An asparagine on a short loop, just past the end of a helix, was the most distinctive residue of this site, with an amide able both to donate and to accept hydrogen bonds. The target was a DUF211 domain-containing protein from Candidatus Lokiarchaeota, possibly a single domain of it, and the binder was a helical minibinder of 94 residues. All structures and outcomes here were computed, and none was confirmed by experiment.

Target sequence: MIRRLVLDILKPFDPEINIVATELINRCKNSNDVSVNITVYEVDKLTTTCKVIIEGTHLDYDEIQEILISMNCVIHSLDQVVAGSKLVEDIDTPLD

Starting binder sequence: QSITLQDLLEAGKDPEKYNQLMNLALEIAKENGKSPKETQEARTVLAEALRLIREFYKRNAEREGIEEEDAELTPEEKAIFEEYVAELSRLLNQ

Folding the sequences together gives this model.
Amino acid sequence: MIRRLVLDILKPFDPEINIVATELINRCKNSNDVSVNITVYEVDKLTTTCKVIIEGTHLDYDEIQEILISMNCVIHSLDQVVAGSKLVEDIDTPLD
Amino acid sequence: QSITLQDLLEAGKDPEKYNQLMNLALEIAKENGKSPKETQEARTVLAEALRLIREFYKRNAEREGIEEEDAELTPEEKAIFEEYVAELSRLLNQ
């Protein structure tokens, strides 16, 4: 069971990030169990680069991809996956 | 239906045309029976092309001392994007 997904996405100017977040929550089949955090890292005239954190107990990555793609988002990378019966937190390490 | 060089040039200046072009790529992929993976690959290539066009518009506008909306690509720069057009056609139509 997937408990957390962390995505790096490219989002078009429209829709705004609040719409993307609510669409993810509302369109997932187990919507009451899904929570979303979206943070903007870079803004351009056409697109915005965002970090999307999704948490739940039975996340469906294919479903989440389809929702994001329907809003013209491009998924650059899946940066983190947490699976199992409880969350395992990331440990800060020196980068490079 | 196809995505043309002119489509890329216009979408590089207009966020609404960006979304229209991303939607068009999805429609073409559906019409041609492309898989979700093939469709995602094509839209990634499209997004990369548009990001690069924006870099050229910004650079050319700065070099010419003009606004980004007035910037144009040289014939040599346009040739780069003819290659993107060909790749998009391969991914979406073939």

That asparagine was the target's N72, and in the starting model the binder's N19, M22, N23 and R43 gathered around it. To one side, the binder's Q40 and T44 rested on the target's I69 and V74. To the other, the binder's P15 and Y18 lay against the target's loops around P12 and L46, while R54 and K58 reached the target's D44. Each design was compared with the parent sequence, meaning the best one found up to that point.

Predicted binding to the target, given N23S, rose. Serine in the binder's second helix kept the hydrogen bond that asparagine had made to the target's N72. The binder's N19 added a backbone hydrogen bond to N72, while P15 lost its packing on the target's K45. The shorter side chain may have let the helix settle closer to the loop. N23S entered the parent sequence.

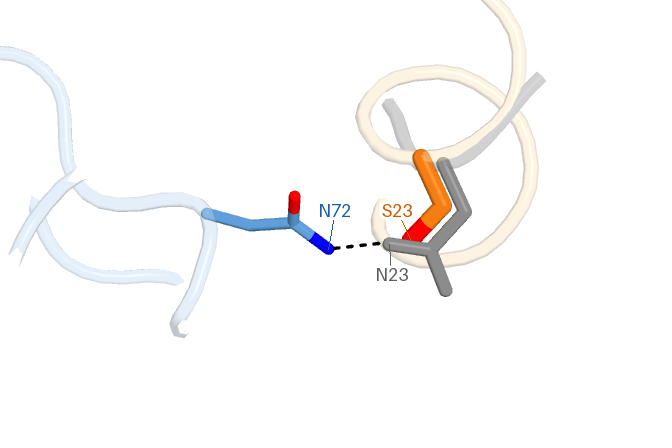
N23S is shown beside the target's N72, with the old side chain gray, the new one orange and target residues blue. In every panel, a dashed line is a polar contact in that particular model; some don't hold up in repeat predictions, and the text doesn't count them.

Swapping in K13R and N19D left a much weaker predicted binder, with no reliable placement on the target. The binder's K13 had hydrogen-bonded through its backbone to the target's K45. N19 had packed on the target's P12 and hydrogen-bonded to N72 and the backbone of the target's D14. Aspartate lacks the amide's donor and would put negative charge near that acidic residue, which makes N19D the likelier cause, though neither mutation was tried alone.

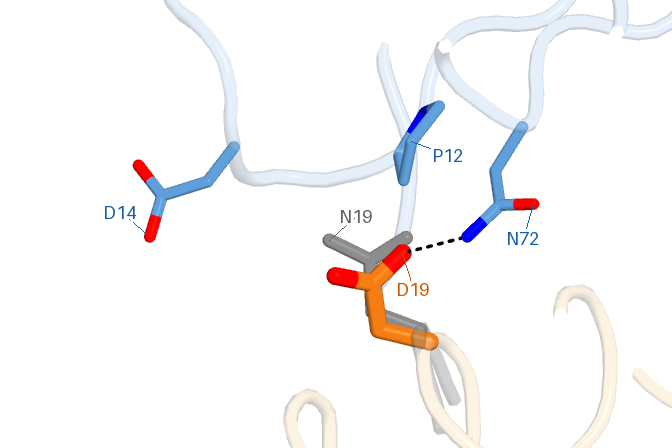
N19D is shown with the target's P12, D14 and N72.

Against the target, L26F with R54I made for a far worse binder in the prediction, and no convincing complex emerged. L26, in the second helix, had only grazed the target's I69. R54, in the third, had lain along the target's D44, K45 and L46 and formed a salt bridge with D44. Isoleucine could not keep that pairing, and phenylalanine may have been too bulky, but the two effects could not be separated.

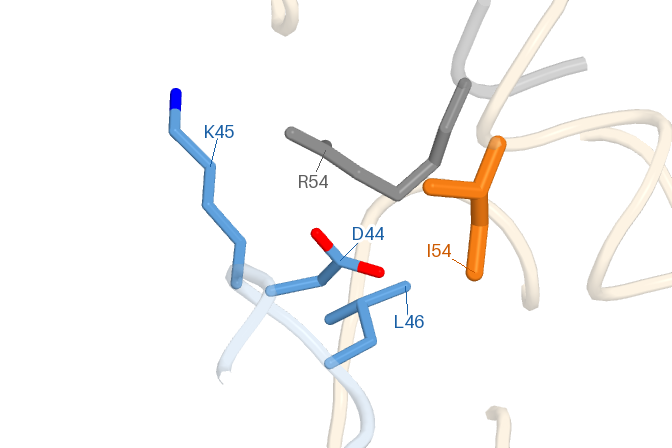
R54I is shown with the target's D44, K45 and L46.

With Y18S, modelled binding dropped sharply. The tyrosine had extended from the binder's second helix to pack on the target's P12, L46 and T47, and with serine there the binder found no dependable position. The ring probably filled a largely nonpolar space between the target's loops that a small polar side chain could not cover.

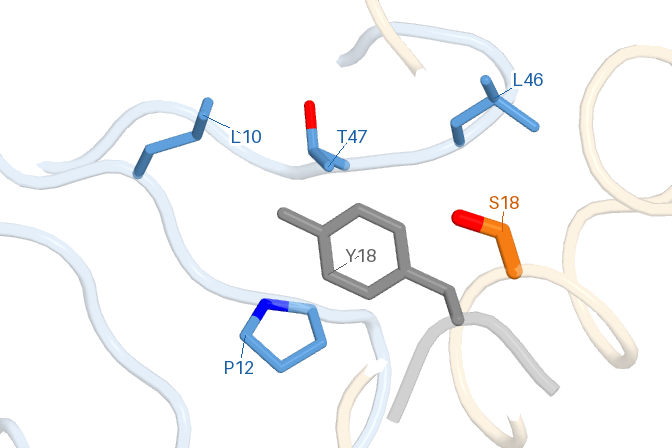
Y18S is shown with the target's L10, P12, L46 and T47.

Introducing L26K left the binder weaker in the prediction. Leucine had brushed the target's I69, and lysine likewise only brushed I69 and S70, while the binder's P15 regained contact with the target's K45. These small shifts did not explain the loss, although a charge with no partner may have suited the edge of I69 less well than leucine did.

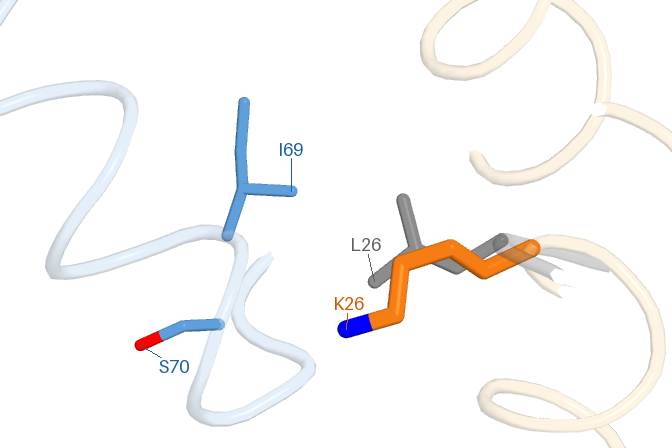
L26K is shown with the target's I69 and S70.

M22R made for a far worse predicted binder. Methionine had packed on the target's N72 from the middle of the second helix, and the arginine design could not be placed with confidence. A larger, charged side chain was probably hard to accommodate in so central a position.

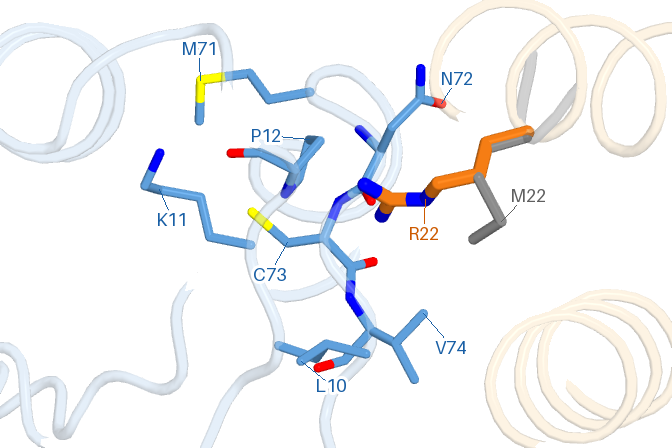
M22R, laid onto the parent's pose, is shown with the target's L10, K11, P12, M71, N72, C73 and V74.

Computed binding, given M22G, fell. Glycine hardly reached the target's N72, and hydrogen bonds disappeared nearby, from the binder's N19 side chain to N72 and from R43 to the backbone of the target's I69. Methionine therefore seemed to support its polar neighbours as well as fill space, and glycine may also have loosened the helix.

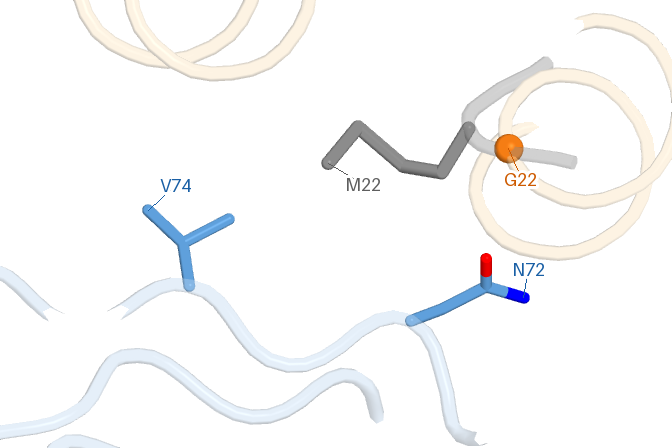
M22G is shown with the target's N72 and V74.

Swapping in K58N left an about equally good predicted binder. Lysine in the third helix had formed a salt bridge with the target's D44, whereas asparagine made no lasting contact. That bridge apparently added little, perhaps because it was exposed to water and the binder's R54 already paired with D44. The parent sequence kept K58.

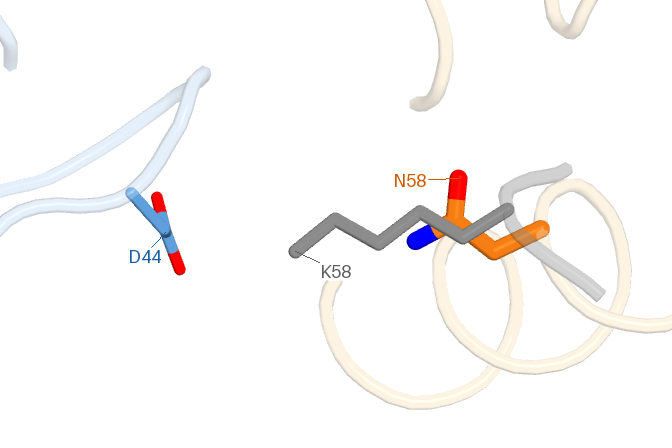
K58N is shown with the target's D44.

Against the target, K37S with T39I made for a better binder in the model. Neither original residue, near the start of the third helix, had held a steady contact. I39 now packed on the target's I69, and S37 lightly touched Q65. The binder's M22 also gained packing on the target's V74, as did P36 on E66. Extra nonpolar cover for I69 was a plausible cause, but neither mutation was isolated. Both joined the parent sequence.

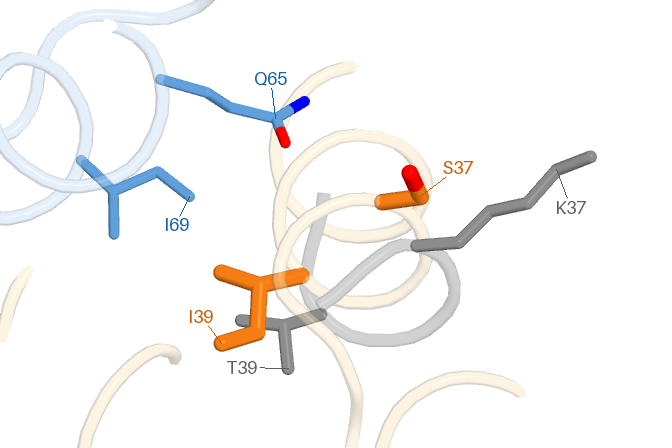
T39I and K37S are shown with the target's Q65 and I69.

With M22K, predicted binding fell steeply, and the complex lost any well-defined arrangement. Methionine in this parent sequence had packed on the target's N72 and V74. Lysine is similarly long and flexible, so its charge was the likely problem. Together with the arginine and glycine designs, this suggested a need for uncharged bulk here.

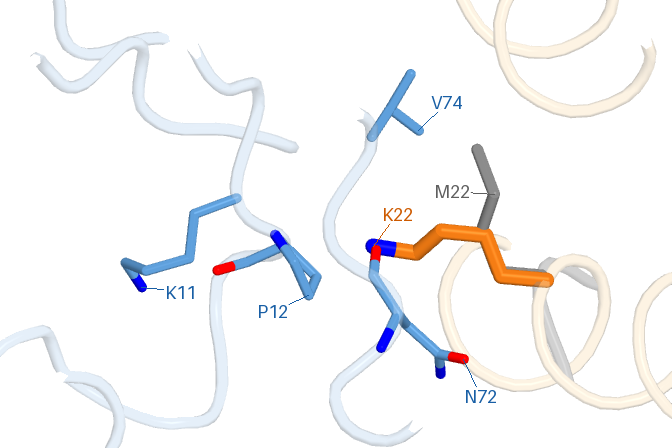
M22K, laid onto the parent's pose, is shown with the target's K11, P12, N72 and V74.

Introducing A11V left expected binding about the same. Both residues, in the binder's first helix, only skimmed the target's L46. Elsewhere the binder's P15 lost packing on the target's F13, M22 lost V74, and R54 lost its salt bridge with D44. The contacts did not explain why these losses cost nothing evident. A11 stayed in the parent sequence.

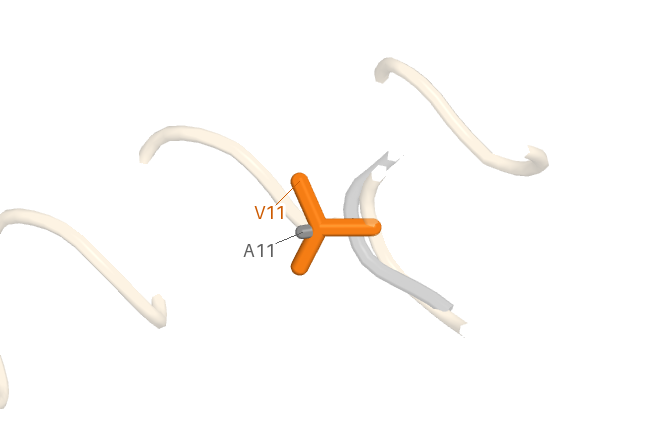
A11V is shown with no target residue close enough to be drawn.

K30R made for a better predicted binder. Lysine in the second helix had made no steady contact, but arginine formed a salt bridge with E66 on the target's helix. Since the charge was unchanged, the gain probably came from arginine's longer reach and a broad guanidinium group well matched to a carboxylate. K30R was carried into the parent sequence.

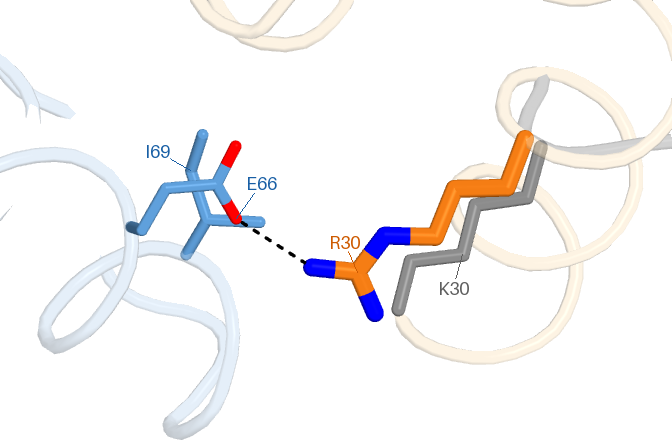
K30R is shown with the target's E66 and I69.

Modelled binding, given P15F, dropped a long way. Phenylalanine packed on the target's F13 and L46, as proline had. However, the binder's N19 lost its hydrogen bond to the backbone of the target's D14, and M22 came away from V74. Proline suits the first turn of a helix, and the larger ring may have displaced the second helix enough to disturb contacts further along it.

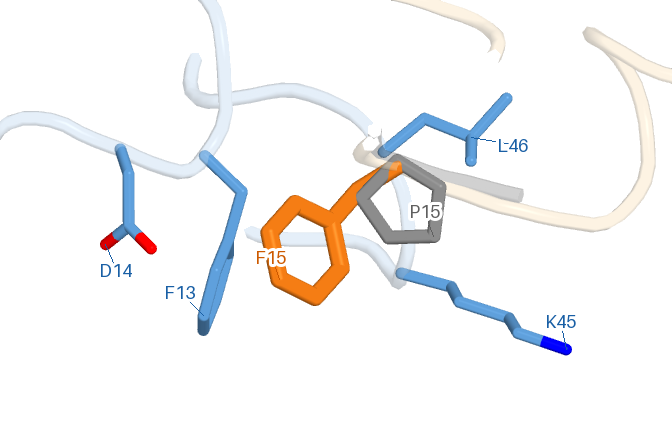
P15F is shown with the target's F13, D14, K45 and L46.

Swapping in D14N on the binder left it a weaker predicted partner. This loop residue, just before the second helix, made only glancing contact with the target's L46 in either form, so the contacts offered no explanation. Aspartate may have capped the helix better, or benefited from the positive charge of the target's K45.

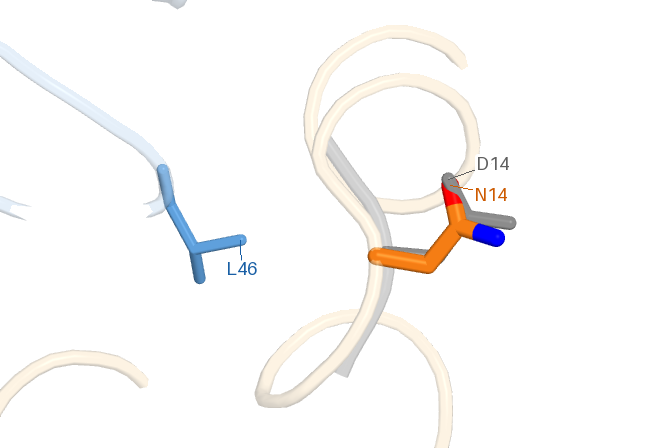
The binder's D14N is shown with the target's L46.

Against the target, R54K made for an essentially unchanged binder in the prediction. Lysine kept the salt bridge with the target's D44 and the packing on L46, and it packed on D44 instead of K45. Either long, basic side chain seemed adequate here, and the parent sequence retained arginine.

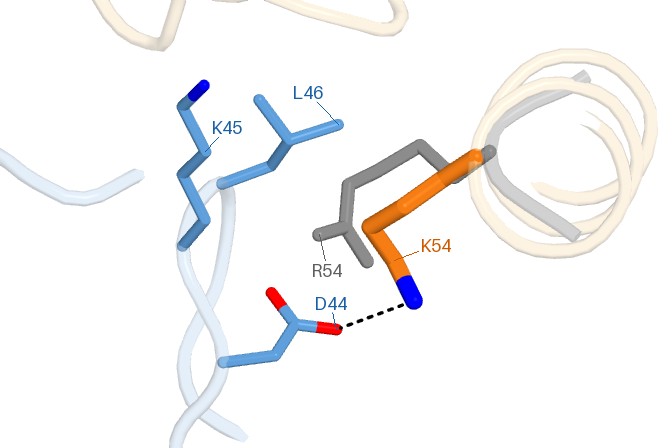
R54K is shown with the target's D44, K45 and L46.

With Q40P, computed binding fell heavily. Glutamine in the third helix had packed on the target's I69 and I75 and hydrogen-bonded to the backbone of C73. Proline kept none of this, and the binder's P36 lost contact with the target's Q65. Lacking a backbone NH, proline may also have distorted the helix, so the loss need not have come from the missing contacts alone.

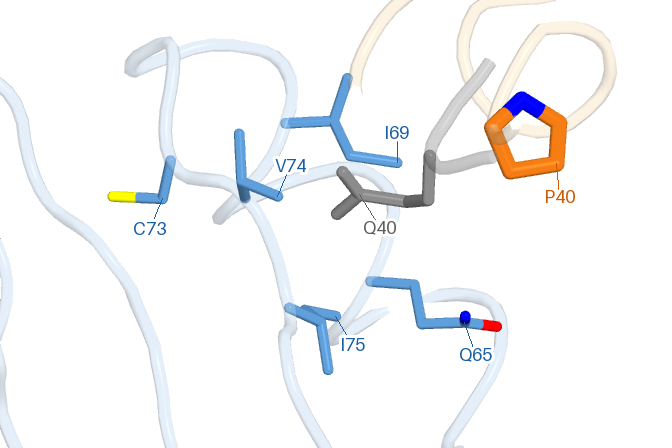
Q40P is shown with the target's Q65, I69, C73, V74 and I75.

Introducing D14F on the binder left it weaker in the model. Despite its size, phenylalanine made no more than the faint contact that aspartate had with the target's L46. Again the contacts gave no reason. Losses with both asparagine and phenylalanine hinted that the carboxylate itself was useful.

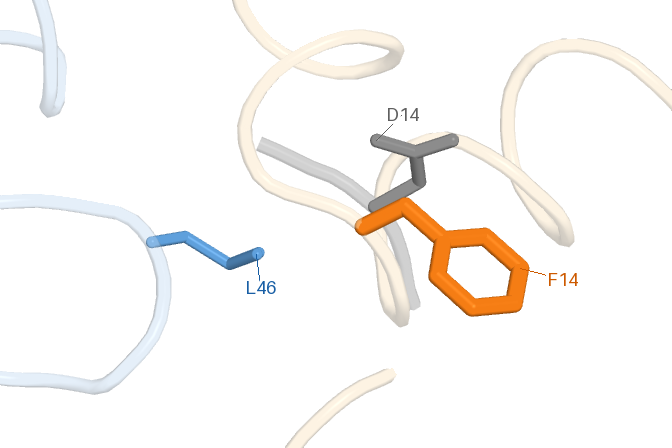
The binder's D14F is shown with the target's L46.

R43Q made for a better predicted binder. Arginine in the third helix had packed on and hydrogen-bonded to the target's N72, and had also bonded to the backbone of I69. Glutamine gave up N72 but kept the backbone bond and packed on I69. The binder's L26 gained packing on the target's S70, while M22 lost V74 and P36 lost Q65. A shorter, neutral donor may have fitted more snugly against the end of the target's helix. R43Q joined the parent sequence.

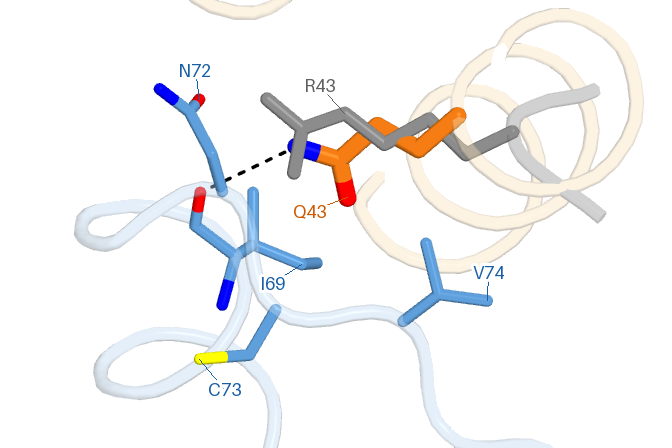
R43Q is shown with the target's I69, N72, C73 and V74.

That design was the best overall, carrying N23S, K30R, K37S, T39I and R43Q. It was predicted to bind far better than the starting binder, with a confidently modelled interface.

Final binder sequence: QSITLQDLLEAGKDPEKYNQLMSLALEIARENGKSPSEIQEAQTVLAEALRLIREFYKRNAEREGIEEEDAELTPEEKAIFEEYVAELSRLLNQ

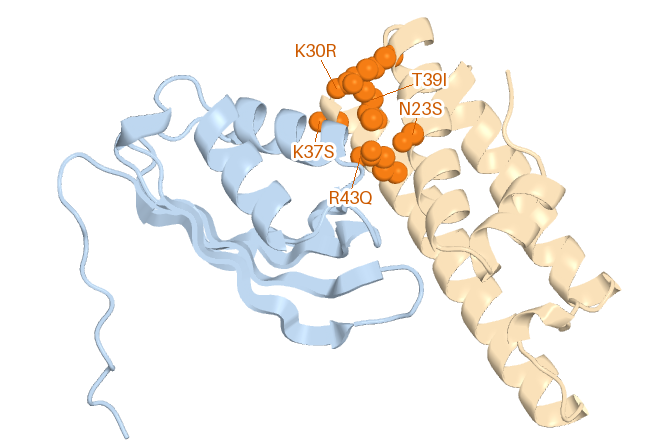
The whole final complex is shown with the target pale blue, the binder pale orange and the side chains that differ from the start as orange spheres.

The predictions favored uncharged side chains around the target's N72: on the binder, an amide at 19, methionine at 22 and a small hydrogen-bonding serine at 23. The target's I69 was best served by packing from L26, I39, Q40 and Q43, with Q43 also bonding to its backbone, and T44 covered the target's V74 alongside. Toward the target's P12, F13 and L46, the models preferred the binder's large Y18 ring and compact P15, preceded by aspartate at 14. Positive charge belonged at the edges, with arginine at 30 facing the target's E66 and either arginine or lysine at 54 facing D44, while the lysine at 58 appeared dispensable.

The changes most strongly disfavored in the binder were a positive charge at 22, a small polar residue at 18, a bulky ring at 15 and proline at 40. Glycine at 22, lysine at 26 and either replacement of the aspartate at 14 carried smaller but clear predicted costs. An acid at 19 and a nonpolar residue at 54 remained suspect, though each was tried only alongside another mutation.